# Side-chain changes in a minibinder for a DUF4936 protein

The target is a DUF4936 domain-containing protein from Burkholderiales.

Target sequence: MPSLAGPRALFIYYRVSQARRADAFVAITALQQGLMRRLPGVQARLWCRSDEQASDAVEQTWMEVYEHPEGVDALCEQVLREQVQALPAGLIGPRHTEAFEPLGDVPPPFLTPEA

Starting minibinder: SPAEKRRLKRYLEQFVQQYKLLKQIAAALGEAAKEAKDGSDKKAFTTLYNMTKEDIKEAIAEYKETARRYAAQ

Predicted structure:
């Protein structure tokens, strides 16, 4: 029986102050590149809440997203925990991790144009 | 196989951008370590810099192996 659940993904968010923004960006993207090299197939993304993107925001909410075609597993979570220990103390706020599974694809429209 | 050769070629073509990104990250980490206001930050950024330099070294080795396999197709 095919599974109805899709691959598990991790969403990790926290606050980053304006004063630490540049340092945090470099540090987090460095760890993400290292993760993707160590765990082939892992895709890492880094997002900022849209309404906080402006450069004069005092703090921003950042979201790290980790995906893999076969789902993010316990090894990936372990590597992430180890990498976080290398971050400068106080560089980012407390990390909040949420695990999600897709509910399924949105059905395509019935009247798809043909050329 | 033609399919394997095409996959290797795409990887080799994409490597240039990955390498450039890793080099930019390493340079930025080095600057962060240099400009750090306290020893704790400086140590952490230096550690991240060294980790990234190792990633670059490993990426170059992987590229060379992939190029050798591509040439053997």
């Amino acid at each position: 029986m095919p599974s109805l659940a899709g691959p598990r993904a991790l969403f990790i968010y926290y606050r980053v102050s304006q004063a630490r923004r540049a340092d945090a960006f470099v540090a987090i993207t460095a760890l993400q590149q290292g993760l993707m090299r160590r765990l082939p197939g892992v895709q890492a993304r880094l997002w900022c809440r849209s309404d906080e993107q402006a450069s004069d925001a005092v703090e921003q909410t950042w979201m790290e997203v980790y995906e893999h075609p076969e789902g993010v597993d316990a090894l990936c979570e372990q590597v992430l925990r180890e990498q976080v220990q290398a971050l400068p103390a106080g560089l980012i706020g407390p990390r909040h991790t949420e695990a999600f599974e897709p509910l399924g694809d949105v059905p395509p429209p019935f009247l798809t144009p043909e050329a | 196989s033609p399919a394997e050769k095409r996959r290797l070629k795409r990887y080799l073509e994409q490597f240039v951008q990955q390498y450039k990104l890793l080099k930019q990250i390493a340079a930025a980490l080095g600057e962060a370590a240099k400009e750090a206001k306290d020893g704790s930050d400086k140590k952490a950024f230096t550690t991240l810099y060294n980790m990234t330099k190792e990633d670059i070294k490993e990426a170059i080795a992987e590229y060379k192996e992939t190029a050798r396999r591509y040439a053997a197709q």

All structures and effects on binding described here are computed, not measured, and may be mistaken.

1. E62Y scores below the starting design, which remains the incumbent. Glu62, on the binder's second helix, forms a salt bridge with target Arg37. Tyrosine gives up the negative charge, a likely reason for the drop, although the variant's modelled complex is too uncertain to show where the ring goes.

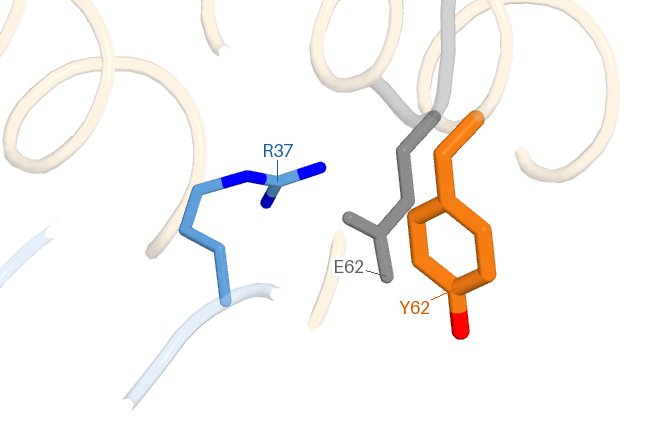
E62Y beside target Arg37, with the old side chain in gray, the new one in orange and the target in blue. Only one of the repeated predictions is pictured each time, with dashes for its possible hydrogen bonds; the text goes by what most predictions agree on, which may be fewer bonds.

2. The calculation disfavors D41S. In the incumbent, Asp41 on the second helix makes a salt bridge with target Arg20. No dependable binding arrangement emerges with serine, which is shorter and neutral, and so probably a poor partner for the arginine.

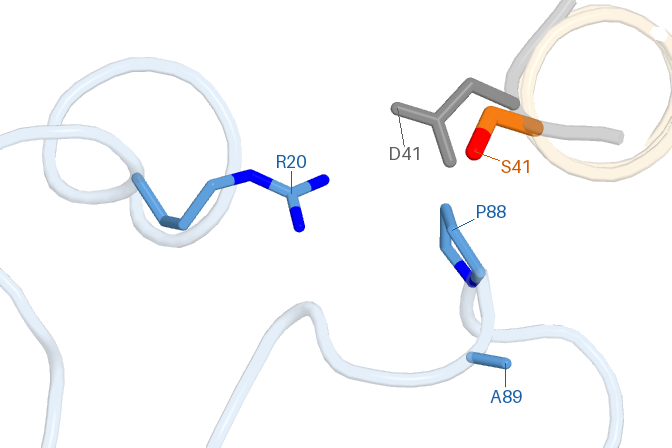
D41S with target Arg20, Pro88 and Ala89.

3. D55L scores about level with the incumbent and is not kept. Binder Asp55, in the second helix, has a backbone hydrogen bond with target Arg37, whereas leucine rests against target Gly34 and Arg37. The new packing seems to make up for the lost polar contact, with nothing to spare.

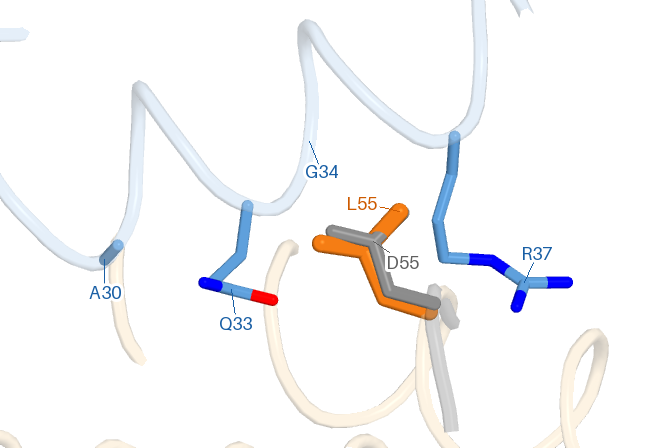
D55L among target Ala30, Gln33, Gly34 and Arg37.

4. A44I scores far below the incumbent. The methyl group of binder Ala44 lies against Pro88, in a target loop, and with isoleucine the binder can no longer be placed reliably. The second helix may approach this loop too closely to admit a larger, branched side chain.

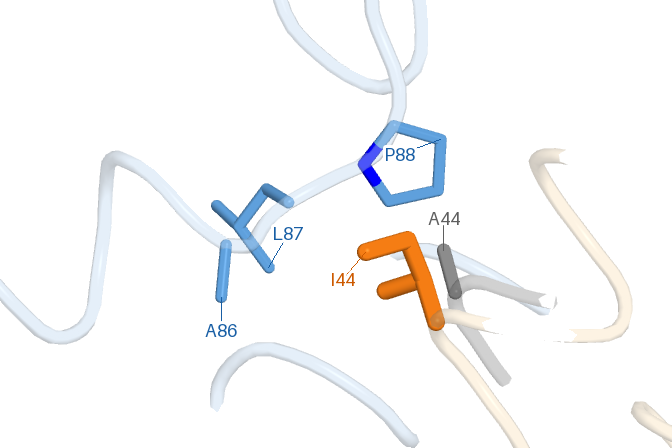
A44I next to target Ala86, Leu87 and Pro88.

5. F45L is strongly disfavored by the calculation. Binder Phe45 touches both Asp23, in a target helix, and Pro88 in the target loop. The variant's contacts are uncertain, but since leucine is also hydrophobic, the loss suggests that spanning these two parts takes the reach and flat face of the ring.

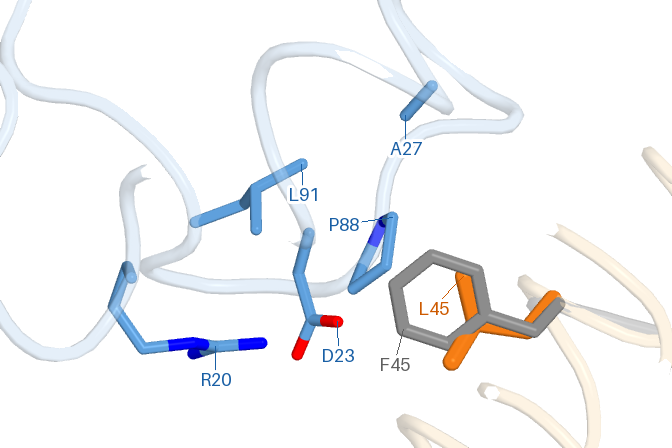
F45L laid onto the earlier design's pose, with target Arg20, Asp23, Ala27, Pro88 and Leu91.

6. With L29H, the design scores far below the incumbent. Leu29, on the binder's first helix, makes a hydrophobic contact with target Val26. Histidine yields no trustworthy model of the complex. Its ring nitrogens need hydrogen-bond partners when buried, and a valine side chain offers none, which may explain the penalty.

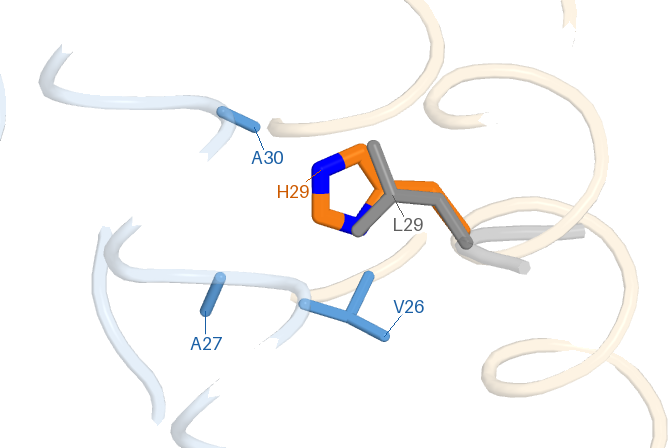
L29H facing target Val26, Ala27 and Ala30.

7. D41N scores below the incumbent. Asparagine is nearly the same shape as binder Asp41 but cannot reproduce its salt bridge to target Arg20, and the binder's placement becomes doubtful. Taken with the serine variant, this points to charge as the useful property here.

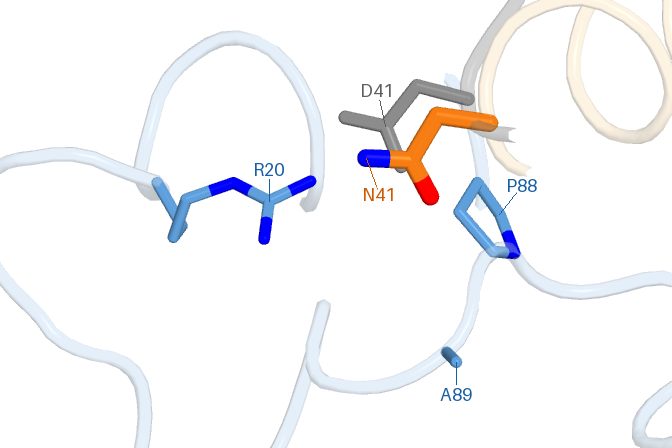
D41N near target Arg20, Pro88 and Ala89.

8. The calculation strongly disfavors D55F. The mutation replaces the aspartate that has a backbone hydrogen bond with target Arg37, and no clear picture of the new interface results. Leucine is tolerated at this position, so lost charge is an unlikely explanation. More plausibly, the rigid ring is too bulky to fit against the target helix.

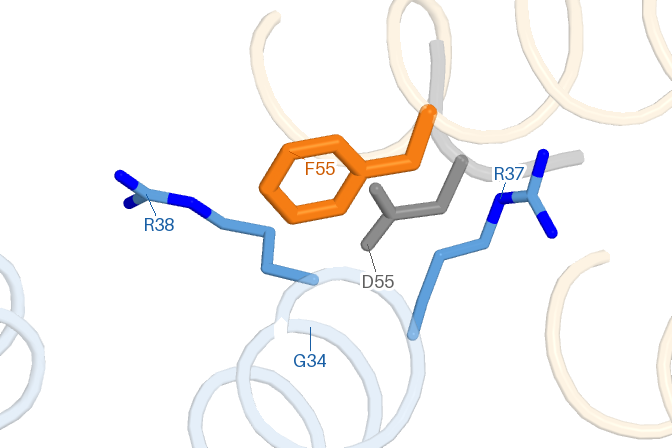
D55F with target Gly34, Arg37 and Arg38.

9. E62K, a charge reversal, scores below the incumbent. Where binder Glu62 pairs with target Arg37, lysine would bring a second positive charge, though the prediction is too unsure to show any repulsion. Both tyrosine and lysine fall short here, so the simplest reading is that the salt bridge matters.

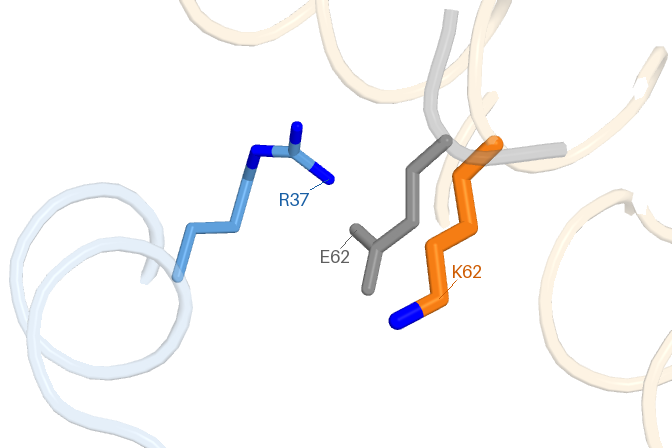
E62K alongside target Arg37.

10. I25V is neither favored nor disfavored, and the incumbent keeps its isoleucine. Ile25 on the first helix sits against target Ala30, and valine does the same. Both are hydrophobic and branch close to the backbone, so the extra carbon of isoleucine appears to add little.

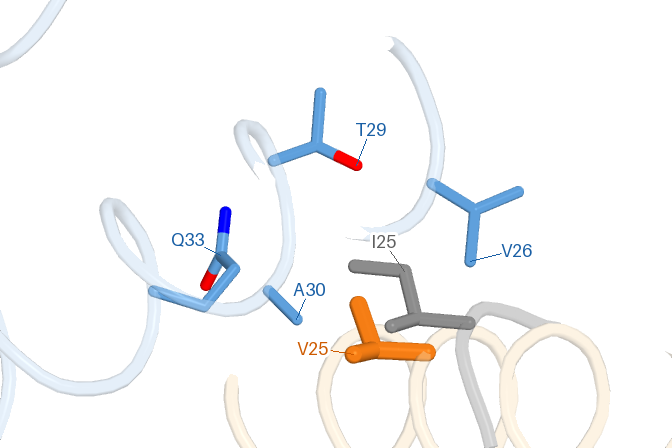
I25V among target Val26, Thr29, Ala30 and Gln33.

11. A28V is disfavored by the calculation. Binder Ala28 meets target Val26 from the first helix, while the valine variant has no well-defined position on the target. As at binder position 44, alanine may suit the spot because it lets the two proteins lie close together.

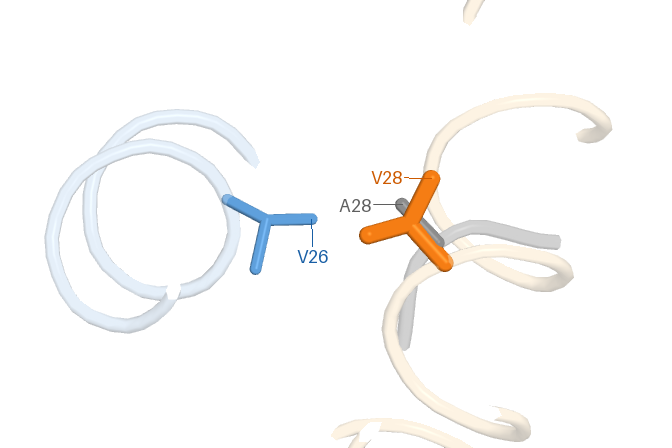
A28V opposite target Val26.

12. A32F scores above the starting design and becomes the incumbent. Ala32, on the first helix, only grazes target Asp23, but phenylalanine lies across target Ala22, Asp23 and Val26. The ring probably fills space that the methyl group leaves empty, extending the hydrophobic patch formed by binder Ala28 and Leu29. An alanine that hardly reaches the target may have room to grow where a snugly packed one does not.

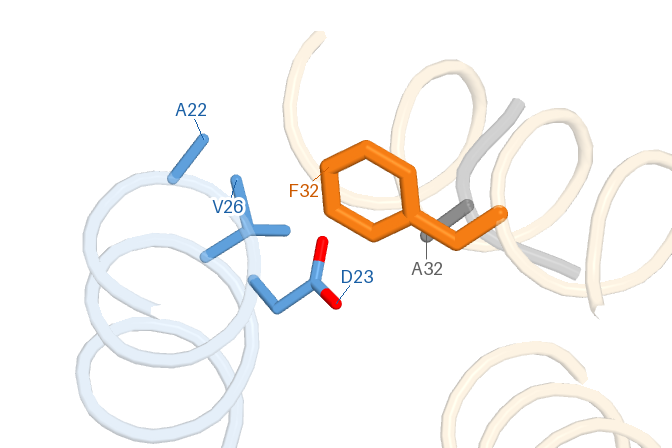
A32F with target Ala22, Asp23 and Val26.

13. Adding F15L is strongly favored by the calculation, making F15L+A32F the incumbent. Phe15, in the first helix, has no consistent contact with the target, and leucine merely brushes target Arg37. Meanwhile, binder Asp55 loses its backbone hydrogen bond with that arginine. These contacts do not explain so large a gain. The smaller side chain might let the binder's helices settle differently, but that is conjecture.

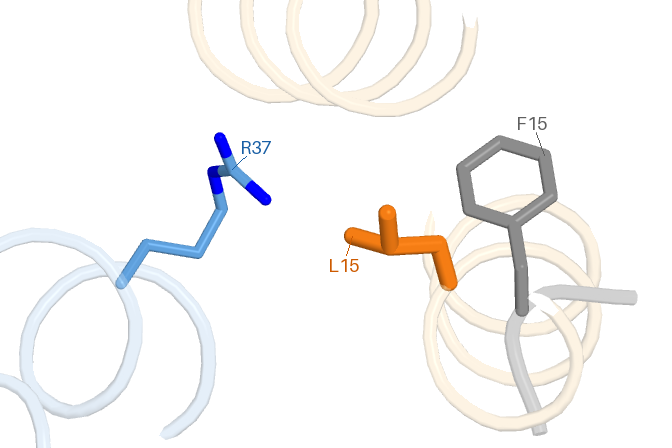
F15L and target Arg37.

14. A44L scores far below the new incumbent. Binder Ala44 still nestles against target Pro88, and swapping in leucine leaves the complex unresolved. Leucine branches farther from the backbone than isoleucine yet also fares badly, which suggests that the trouble is size itself.

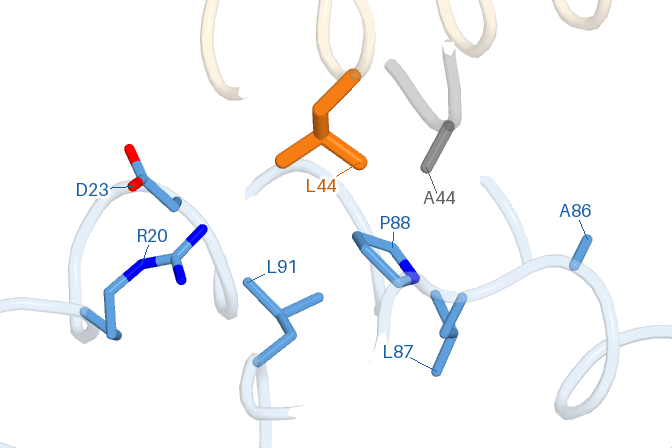
A44L with target Arg20, Asp23, Ala86, Leu87, Pro88 and Leu91.

15. L48Y is heavily disfavored. From the second helix, Leu48 fits among target Ala27, Leu31 and Ala86, all nonpolar side chains. The variant gives no reliable contacts to inspect, but tyrosine is longer, stiffer and tipped with a hydroxyl, so it could be a mismatch in both shape and polarity.

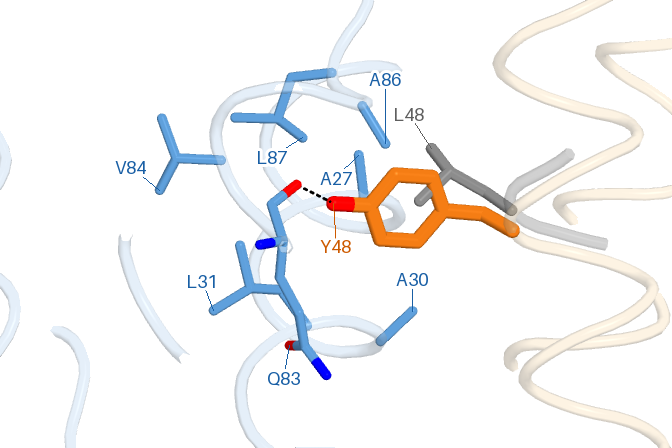
L48Y amid target residues including Ala27, Ala30, Leu31 and Ala86.

16. The Q18R variant scores below the incumbent. Gln18, on the first helix, lies against target Arg37 and hydrogen-bonds to it. Arginine keeps the packing but trades that bond for two positive charges side by side. Elsewhere, binder Glu58 comes to rest on Arg37, binder Glu62 loses its salt bridge to it, and binder Asp41 is no longer close to the like-charged target Asp23. The new repulsion and lost bonds probably outweigh any benefit from the other shifts.

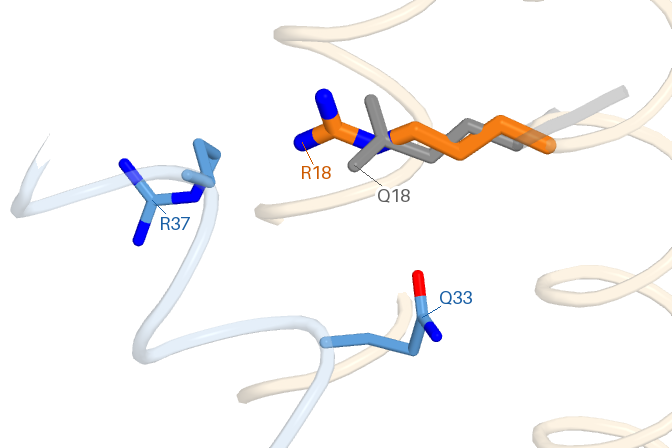
Q18R beside target Gln33 and Arg37.

17. The calculation favors E58S, and the mutation joins the incumbent. Glu58 on the second helix has a backbone hydrogen bond with target Arg37, which serine retains while also hydrogen-bonding to it through the side chain. Binder Ala59 now packs against Arg37, binder Asp55 ceases to, and binder Gln18 gains a hydrogen bond to target Gln33. Removing an acid near an arginine might look costly, but this glutamate makes no salt bridge to it, and a short polar side chain may allow a closer fit.

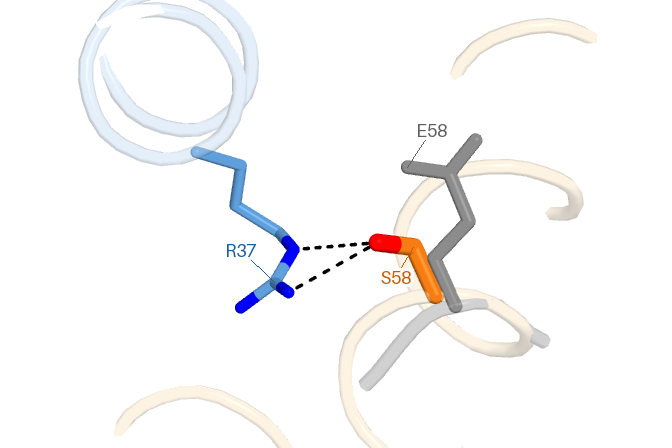
E58S next to target Arg37.

18. L29K scores far below the incumbent and is dropped. Binder Leu29 covers target Val26, and with lysine the prediction cannot settle on how the proteins meet. Burying a charge against valine is expected to be costly, and together with the histidine variant this suggests that the position needs a nonpolar side chain.

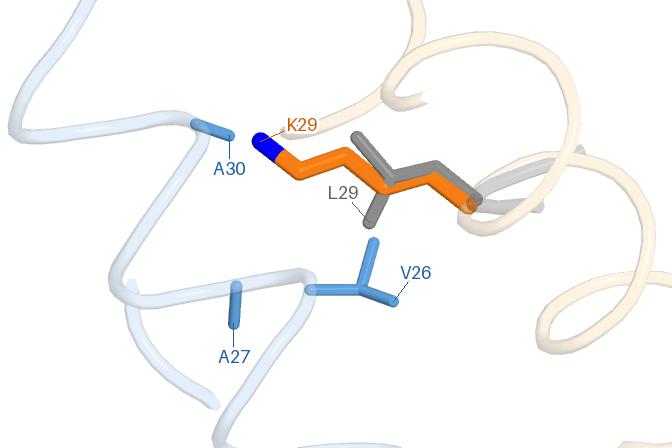
L29K laid onto the earlier design's pose, with target Val26, Ala27 and Ala30.

The best design overall is F15L+A32F+E58S, which scores far above the start and has a confidently predicted interface.

Final minibinder: SPAEKRRLKRYLEQLVQQYKLLKQIAAALGEFAKEAKDGSDKKAFTTLYNMTKEDIKSAIAEYKETARRYAAQ

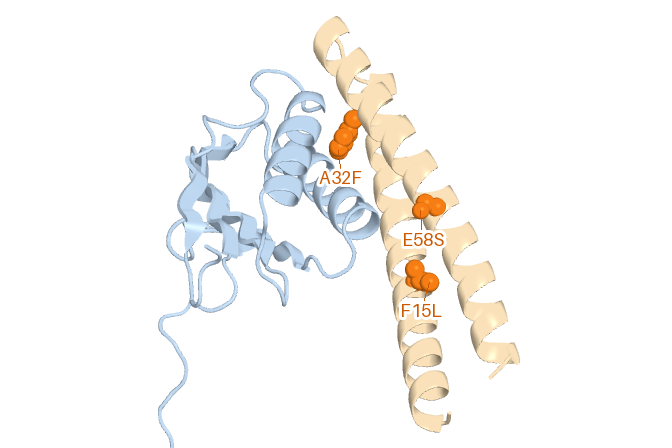
The whole final complex, with the target in pale blue, the binder in pale orange and the side chains that differ from the start as orange spheres.

Against this target, the predictions favor a closely fitted hydrophobic surface spread over two binder helices. On the first, Leu29 and Phe32 cover the area around target Val26, and position 25 takes isoleucine or valine against target Ala30. On the second, Phe45 spans target Asp23 and Pro88, while Leu48 sits among target Ala27, Leu31 and Ala86. Binder Leu21, Leu22 and Met51 add further packing, though no variant tests them. Leucine is strongly preferred to phenylalanine at binder position 15, for reasons the contacts leave open.

At either end of this surface, the predictions favor polar partners for a target arginine. Arg20 pairs with an acid at binder position 41. Arg37 is best served by an acid at position 62 and neutral hydrogen-bonding side chains, glutamine and serine, at 18 and 58. The binder changes to avoid, by these calculations, are removing either acid, placing a positive charge at 18 or 62, enlarging Ala28 or Ala44, trimming Phe45 to leucine, making position 29 polar, and putting an aromatic ring at 48 or 55.